A tryptophan on one of the target's helices was the landmark of this site, with loops rich in proline and glycine nearby. The target was a DUF1462 family protein from Thermicanus, and the design was a helical minibinder of 82 residues.

Target sequence: MKPLEIIVIGSENYCATCIGAPSSRETASWLQSALSRRYDPSQFFVRYIDMDSVSGEEGISFLKDIEGDPFYPVIVIGGRVVSEGPPSLKGLYQELEQVGLKAKQKTSLAGG

Starting binder: SNARLRELAIEIREYMQELRRLIRSGSISDEERDELVEKIRDLLREIKDDGEDPRQARRGYQYWIFFLELILDEDDDADDDD

The predicted pose of the binder on its target:
């Protein structure tokens, strides 16, 4: 089965109130960890697109419908922008499960 | 001002780092967690209210709230919202 691609689009230039916060690249890493706790990693992967690098050319196509300065991170699932800026985590889980990801069973409940 | 915003951001970061450490160690009670979360939320409201550029202040607030959510997601009990 082909894993679901989750794209995090970001830039290191960010607002002054975010001083000390993790970068968009670190956001992608944190998101990978959070999703791996809920879903088997074979079902998905998180890919970061840095708008400040040559890989940013791919990101431009996703951002064309966003007027003005994008609110990073921009989250893309299945080729569609699902969030401009940080999503709600509950909303992200609902979106992923609607496209077919299956949450792990909790090991504390399995007992064996 | 930028100086005030920097001071608030440093304080928020320290509380978030402490919260994450206590969650990962398993040494935080639900009451202690809720108190730290409320303190973080109070500081974040100050950032939101103190910004000279309302759009940028709102974006910063949303960014920090997302990281608070990520920290709380590491705690299996953090999904229990009243």
């Amino acid at each position: 089965m082909k894993p679901l691609e989750i794209i995090v689009i970001g830039s290191e230039n960010y607002c002054a109130t975010c001083i000390g916060a993790p970068s968009s690249r670190e956001t992608a890493s944190w998101l990978q960890s959070a999703l791996s706790r809920r879903y088997d990693p074979s079902q998905f992967f998180v890919r970061y697109i840095d708008m400040d690098s040559v890989s940013g050319e791919e990101g431009i196509s996703f951002l064309k419908d966003i007027e003005g300065d994008p609110f990073y991170p921009v989250i893309v699932i299945g080729g569609r922008v699902v969030s401009e800026g940080p999503p709600s985590l509950k909303g992200l889980y609902q979106e992923l499960e609607q496209v077919g990801l299956k949450a792990k069973q909790k090991t504390s409940l399995a007992g064996g | 001002s930028n100086a005030r915003l920097r001071e608030l951001a440093i304080e928020i970061r320290e509380y978030m780092q402490e919260l994450r450490r206590l969650i990962r160690s398993g040494s935080i009670s639900d009451e202690e967690r809720d108190e730290l979360v409320e303190k973080i939320r109070d500081l974040l409201r100050e950032i939101k209210d103190d910004g000279e550029d309302p759009r940028q202040a709102r974006r910063g607030y949303q960014y920090w709230i997302f990281f608070l959510e990520l920290i709380l997601d590491e705690d299996d009990d953090a999904d229990d919202d009243d």

No experiment stands behind these structures or binding outcomes; all are predictions.

At the start, the binder's third helix did most of the work. Its F67, L70 and I71 gathered around that tryptophan, target W30, joined by R20 from helix 1. Binder Y63 and W64 lay against the target stretch around A21, while binder F66 covered target T27, P86 and P87. Each mutant below was compared with the template, meaning the best design up to that point.

The N2A mutant's affinity was estimated to be close to that of the starting design. Neither side chain made a lasting target contact from this spot at the beginning of helix 1. A hydrogen bond from the backbone of binder E74 to target R37 disappeared at no evident cost. The template kept N2.

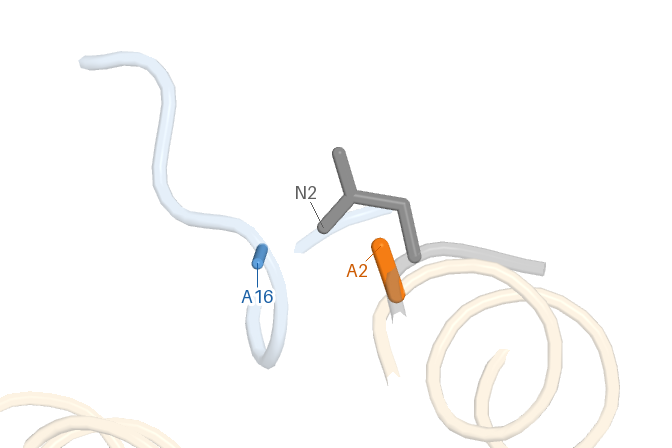
N2A near target A16, with the old side chain in gray, the new one in orange and the target residue in blue. Only one of the repeated predictions is pictured each time, with dashes for its possible hydrogen bonds; only those that persist from model to model count as bonds in the text.

When A57G went into the binder, predicted affinity rose. Neither residue at this helix 3 position had a steady partner on the target, so the effect was presumably indirect. Binder R24 gained a hydrogen bond to target S33 and came up against target R37, despite their like charges, while binder R59 and Y63 each lost a hydrogen bond to the target backbone. These mixed changes did not clearly explain the gain. A57G was carried forward.

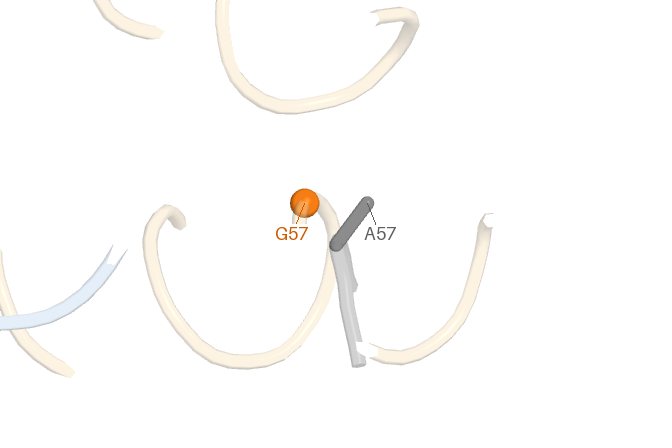
A57G, with the old binder laid onto the new pose and no target residue close enough to draw.

The computed outcome of G60I was a loss in target engagement. The glycine in helix 3 had only grazed target G20 and A21, and the isoleucine found no stable contact at all. Elsewhere, contacts were traded: binder L5 left target I19, for example, while binder D73 paired with target R37. In this template, the larger side chain may have had no way to settle against the loop. The mutant was set aside.

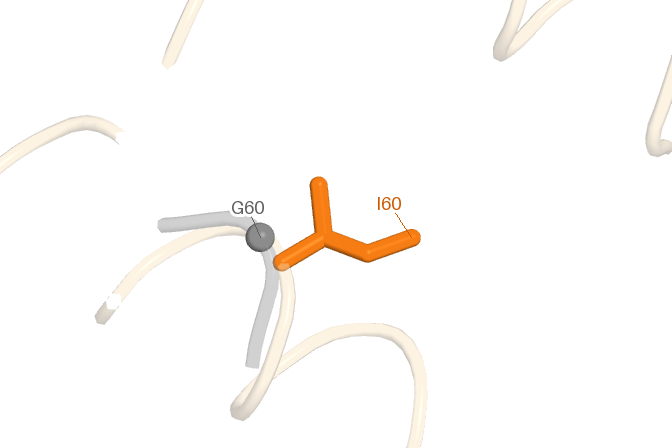
G60I, with the old binder superimposed on the new pose and no target residue within drawing range.

Predicted binding improved with Y63I. The tyrosine, in helix 3, had touched target A21, P22, Y72, P73 and P86 and hydrogen-bonded to the backbone of Y72. Isoleucine kept target P22 and P86 and added F71. Binder F66 also gained contact with target T27 and L89, and binder E69 bonded to the L89 backbone, although binder R24 and I47 lost contacts. A compact hydrophobic residue plausibly let the helix seat better among these rings. Y63I joined the template.

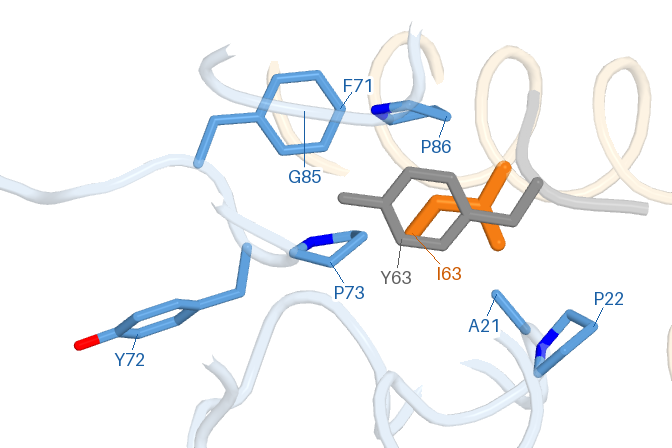
Y63I among target A21, P22, F71, Y72, P73 and P86.

Under R59W, modelled binding was essentially unaffected. The arginine in helix 3 had rested on target F71, and tryptophan reached T17 and C18 as well. However, binder Q62 and I63 both came off target F71, amid other gains and losses. The large ring seemed to redistribute the packing without improving it, and R59 stayed.

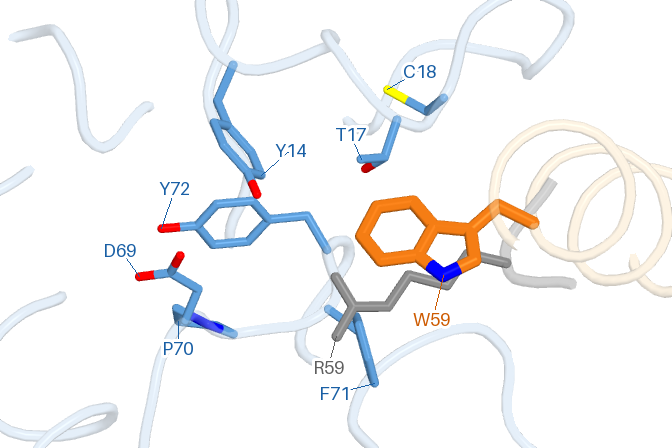
R59W with target Y14, T17, C18 and the loop from D69 to Y72.

The L70M mutant's affinity was estimated to be higher than the template's. From helix 3, leucine had bridged target W30 and L89. Methionine held both and also reached target A34, with no contact changes elsewhere. Its longer, unbranched side chain probably filled this hydrophobic patch more completely. The substitution was kept alongside A57G and Y63I.

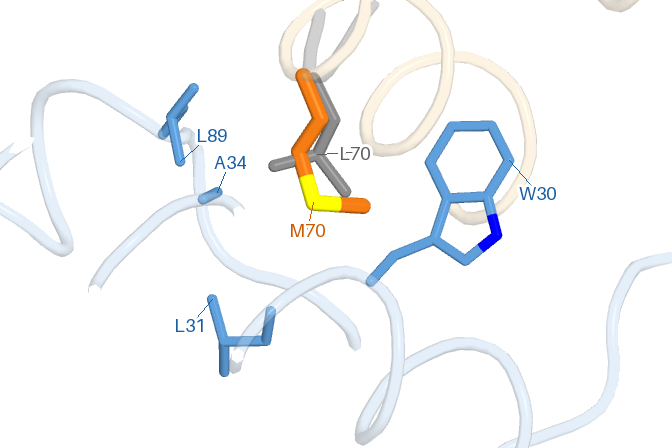
L70M beside target W30, L31, A34 and L89.

With A9R in the binder, predicted affinity held. The helix 1 alanine had sat against target G20. Arginine kept that contact, added target A21 and donated a hydrogen bond to the backbone of target I19. The cost of ordering and partly desolvating a long, charged side chain may have cancelled those additions. The template retained A9.

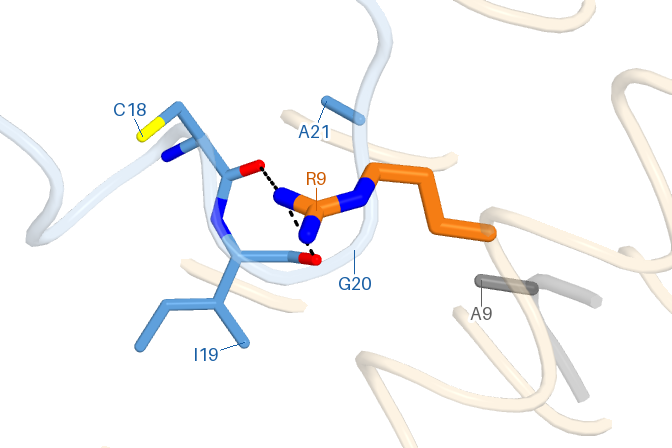
A9R next to target C18, I19, G20 and A21.

For R20I, the predicted outcome was a large loss. Both residues touched target W30 from helix 1, so that contact alone did not explain it. Binder R59 lost a hydrogen bond to target Y14 and binder D73 lost its salt bridge to target R37, while binder F66 gained target L31. Arginine can lay its flat, charged end over an aromatic ring, which a short, branched hydrocarbon cannot imitate, and that may have mattered here. R20 stayed.

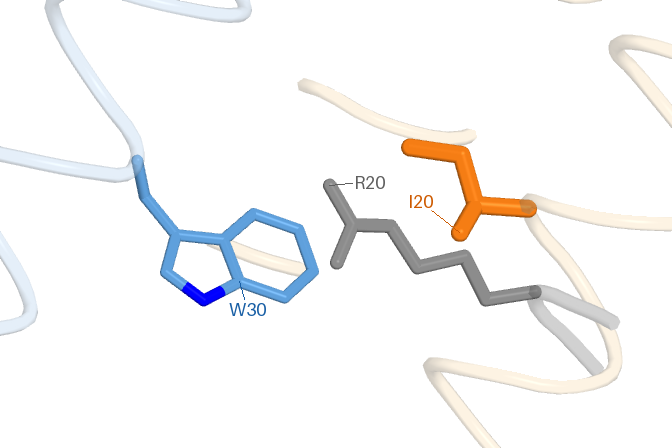
R20I and target W30.

Modelled binding worsened with F67K. The phenylalanine, central to the binding face of helix 3, had nestled among target P22, E26, T27 and W30. Lysine still touched W30 and formed a salt bridge with E26, but gave up P22 and T27. The charge pair apparently could not repay the loss of the ring's broad packing, even with new contacts from binder Q56 and W64. F67 was retained.

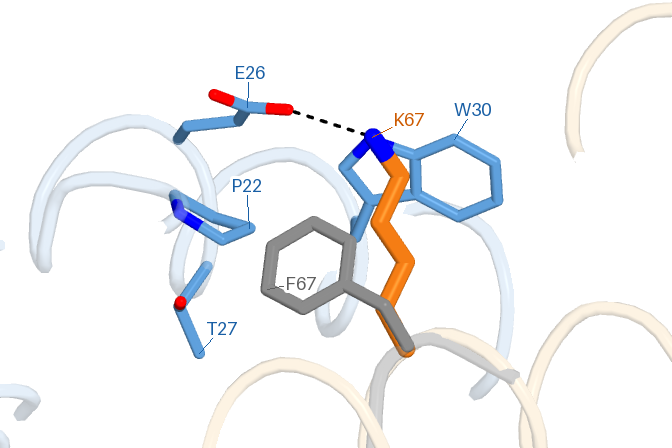
F67K among target P22, E26, T27 and W30.

Under D77S, predicted binding was about the same. The aspartate, near the binder's acidic C-terminus, had formed a salt bridge with target R37, whereas serine had no steady partner. Exposed salt bridges often contribute little because water competes for both charges, which would fit this result. The template did not change.

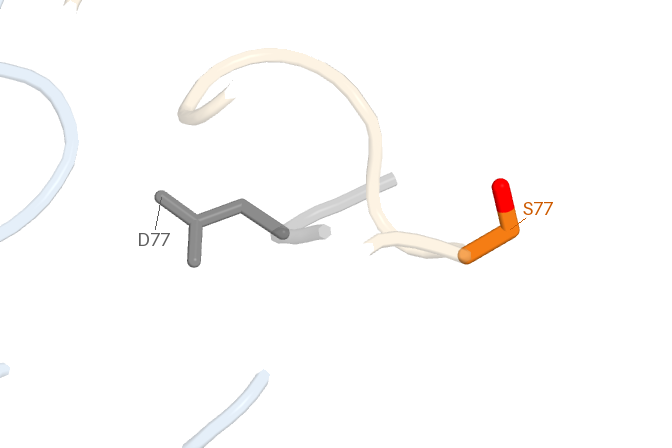
D77S, with the old binder overlaid on the new pose and no target residue near enough to show.

G60I, made again on the template that now carried Y63I and L70M, was estimated to raise affinity. Glycine had only brushed target A21, but this time isoleucine lay across target T17, G20 and A21. Binder R59 lost its hydrogen bond to target Y14.

The same substitution had thus gone in opposite directions in different backgrounds. Position 63 sits about one helical turn from 60, so removing the tyrosine may have made room, although no mutant separated that effect from L70M. G60I was carried forward.

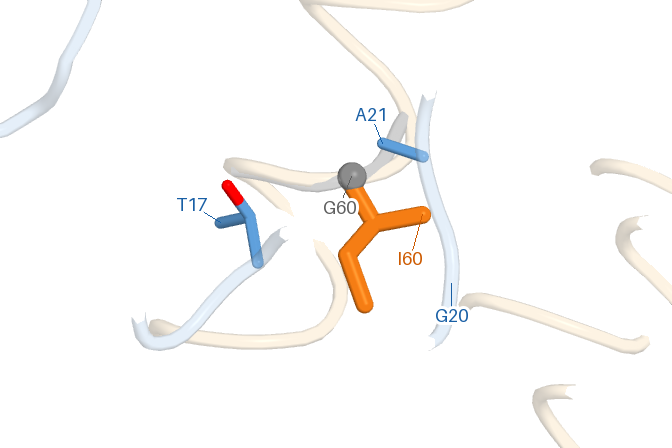
G60I with target T17, G20 and A21.

When F67R was introduced, predicted affinity fell sharply. Arginine kept contact with target P22, paired with E26 and hydrogen-bonded to the G20 backbone, but abandoned T27 and W30. Binder R20 and I71 also lost target W30, and binder I60 lost target A21. Together with the lysine result, this suggested that the phenyl ring supported the packing around W30 in a way neither cation could. The template kept F67.

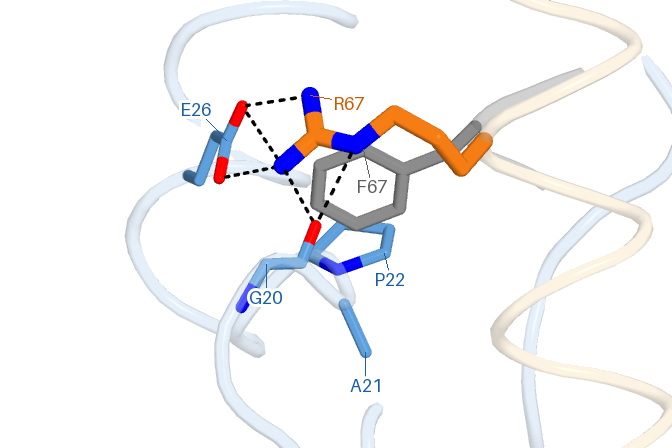
F67R with target G20, A21, P22 and E26, the old binder laid onto the new pose.

The computed outcome of I65N was no real change. Although it sat in helix 3 between two interface residues, neither isoleucine nor asparagine engaged the target steadily. The position probably faced away from the site, and I65 was left in place.

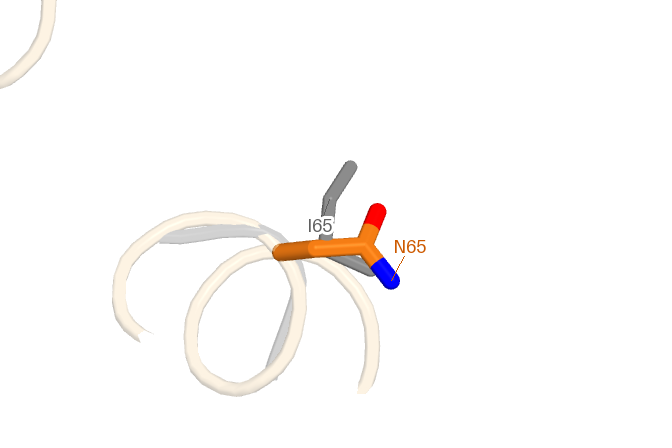
I65N, with no target residue close enough to draw.

Predicted binding worsened greatly with W64Q. The helix 3 tryptophan had done two jobs, hydrogen-bonding to the backbone of target G20 and covering target A21 and P22. Glutamine bonded to the backbone of target I19 instead and replaced none of that packing. The binder shifted its pose, picking up some contacts but losing those from its A9 to target G20, R13 to target E26 and I60 to target A21. The indole likely helped hold the binder in register on this loop. W64 stayed.

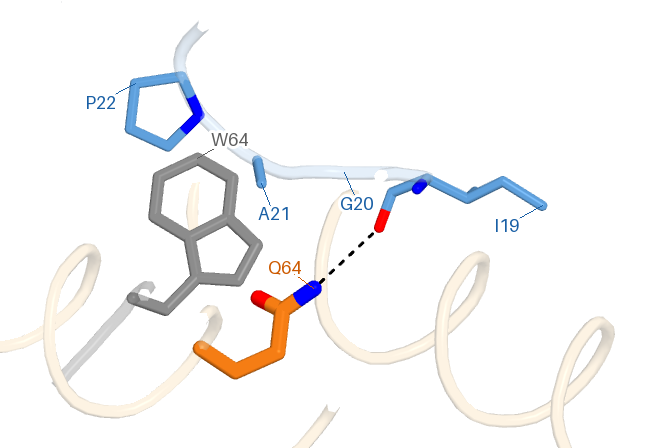
W64Q beside target I19, G20, A21 and P22.

Under L5M, modelled binding was unaffected. Leucine, early in helix 1, had only skimmed target I19 and G20, and methionine made firmer contact with I19. A little extra packing at the rim was apparently worth little, and the substitution was not kept.

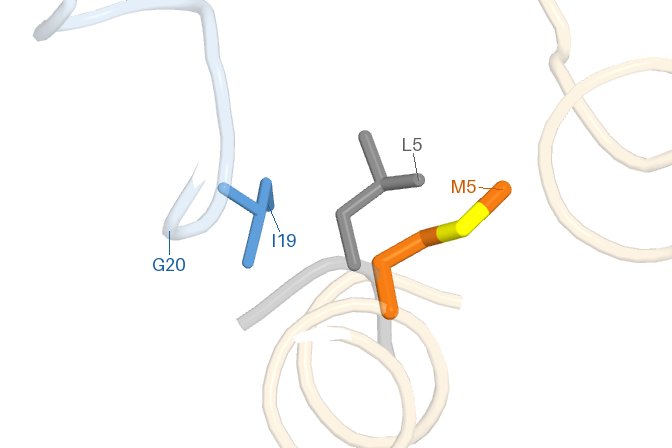
L5M near target I19 and G20.

The Q62E mutant's affinity was estimated to be close to the template's. Glutamine in helix 3 had touched target F71 and P86 and hydrogen-bonded to the P86 backbone. Glutamate, whose charged side chain cannot donate a hydrogen bond, kept only F71. The link to P86 therefore seemed dispensable, though the template retained Q62.

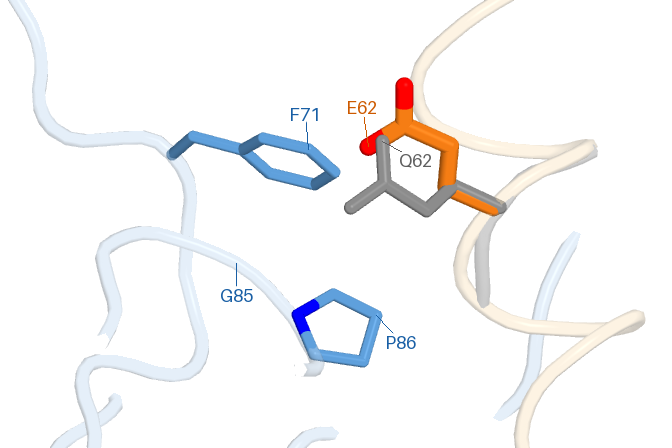
Q62E with target F71, G85 and P86.

When I63P went into the binder, predicted affinity fell. Isoleucine had by now been touching target T17, A21, P22, F71 and P86, and proline reached only P22 and P86. Proline also lacks the backbone NH that a helix relies on, so lost packing and strain in helix 3 could both have contributed. New contacts from binder R24, R58 and R59 evidently did not compensate, and I63 stayed.

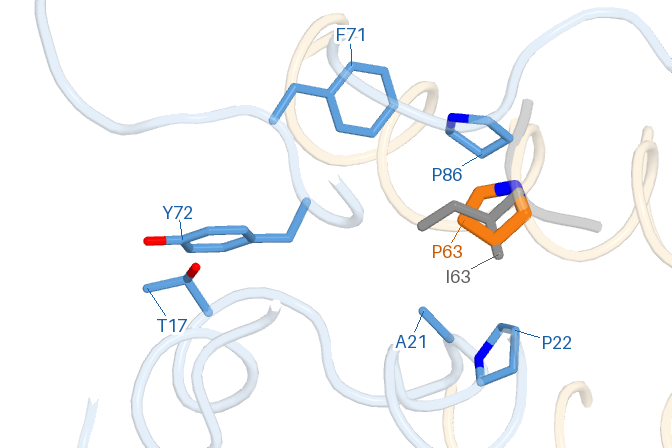
I63P among target T17, A21, P22, F71, Y72 and P86.

The best design overall combined A57G, G60I, Y63I and L70M, all in helix 3. It was predicted to bind far better than the starting design, with a confidently modelled interface.

Final binder: SNARLRELAIEIREYMQELRRLIRSGSISDEERDELVEKIRDLLREIKDDGEDPRQGRRIYQIWIFFLEMILDEDDDADDDD

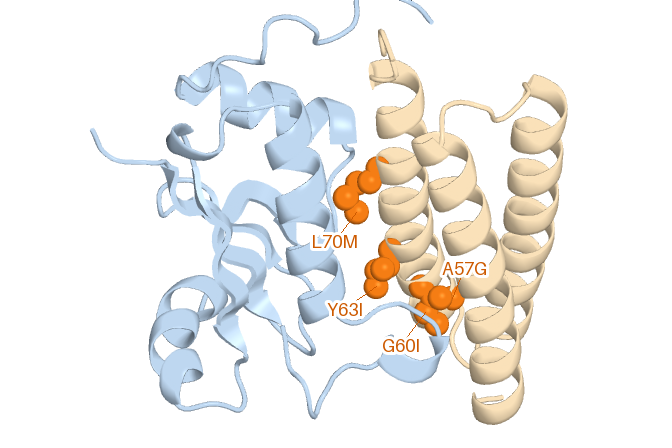
The whole final complex, with the target in pale blue, the binder in pale orange and the side chains that differ from the start as orange spheres.

For this target, the predictions favored a helix with a closely fitted hydrophobic face. Binder W64 supplied both an aromatic surface and a hydrogen bond to the target's G20 to P22 stretch, while binder F67 filled the space between target P22 and W30. They also favored a compact aliphatic residue at binder position 63, a long, flexible hydrophobic one at 70, and arginine at 20 against target W30. Glycine at binder 57 helped for unclear reasons, and isoleucine at 60 helped only once I63 and M70 were present.

The things to avoid, by the same predictions, were a positive charge at binder 67, glutamine at 64, isoleucine at 20 and proline at 63. Extra contacts from binder positions 5, 9 and 59 bought no clear gain, and the substitutions tried at 2, 62, 65 and 77 were tolerated. Fit at the center of the site appeared to matter more than added interactions around its edge.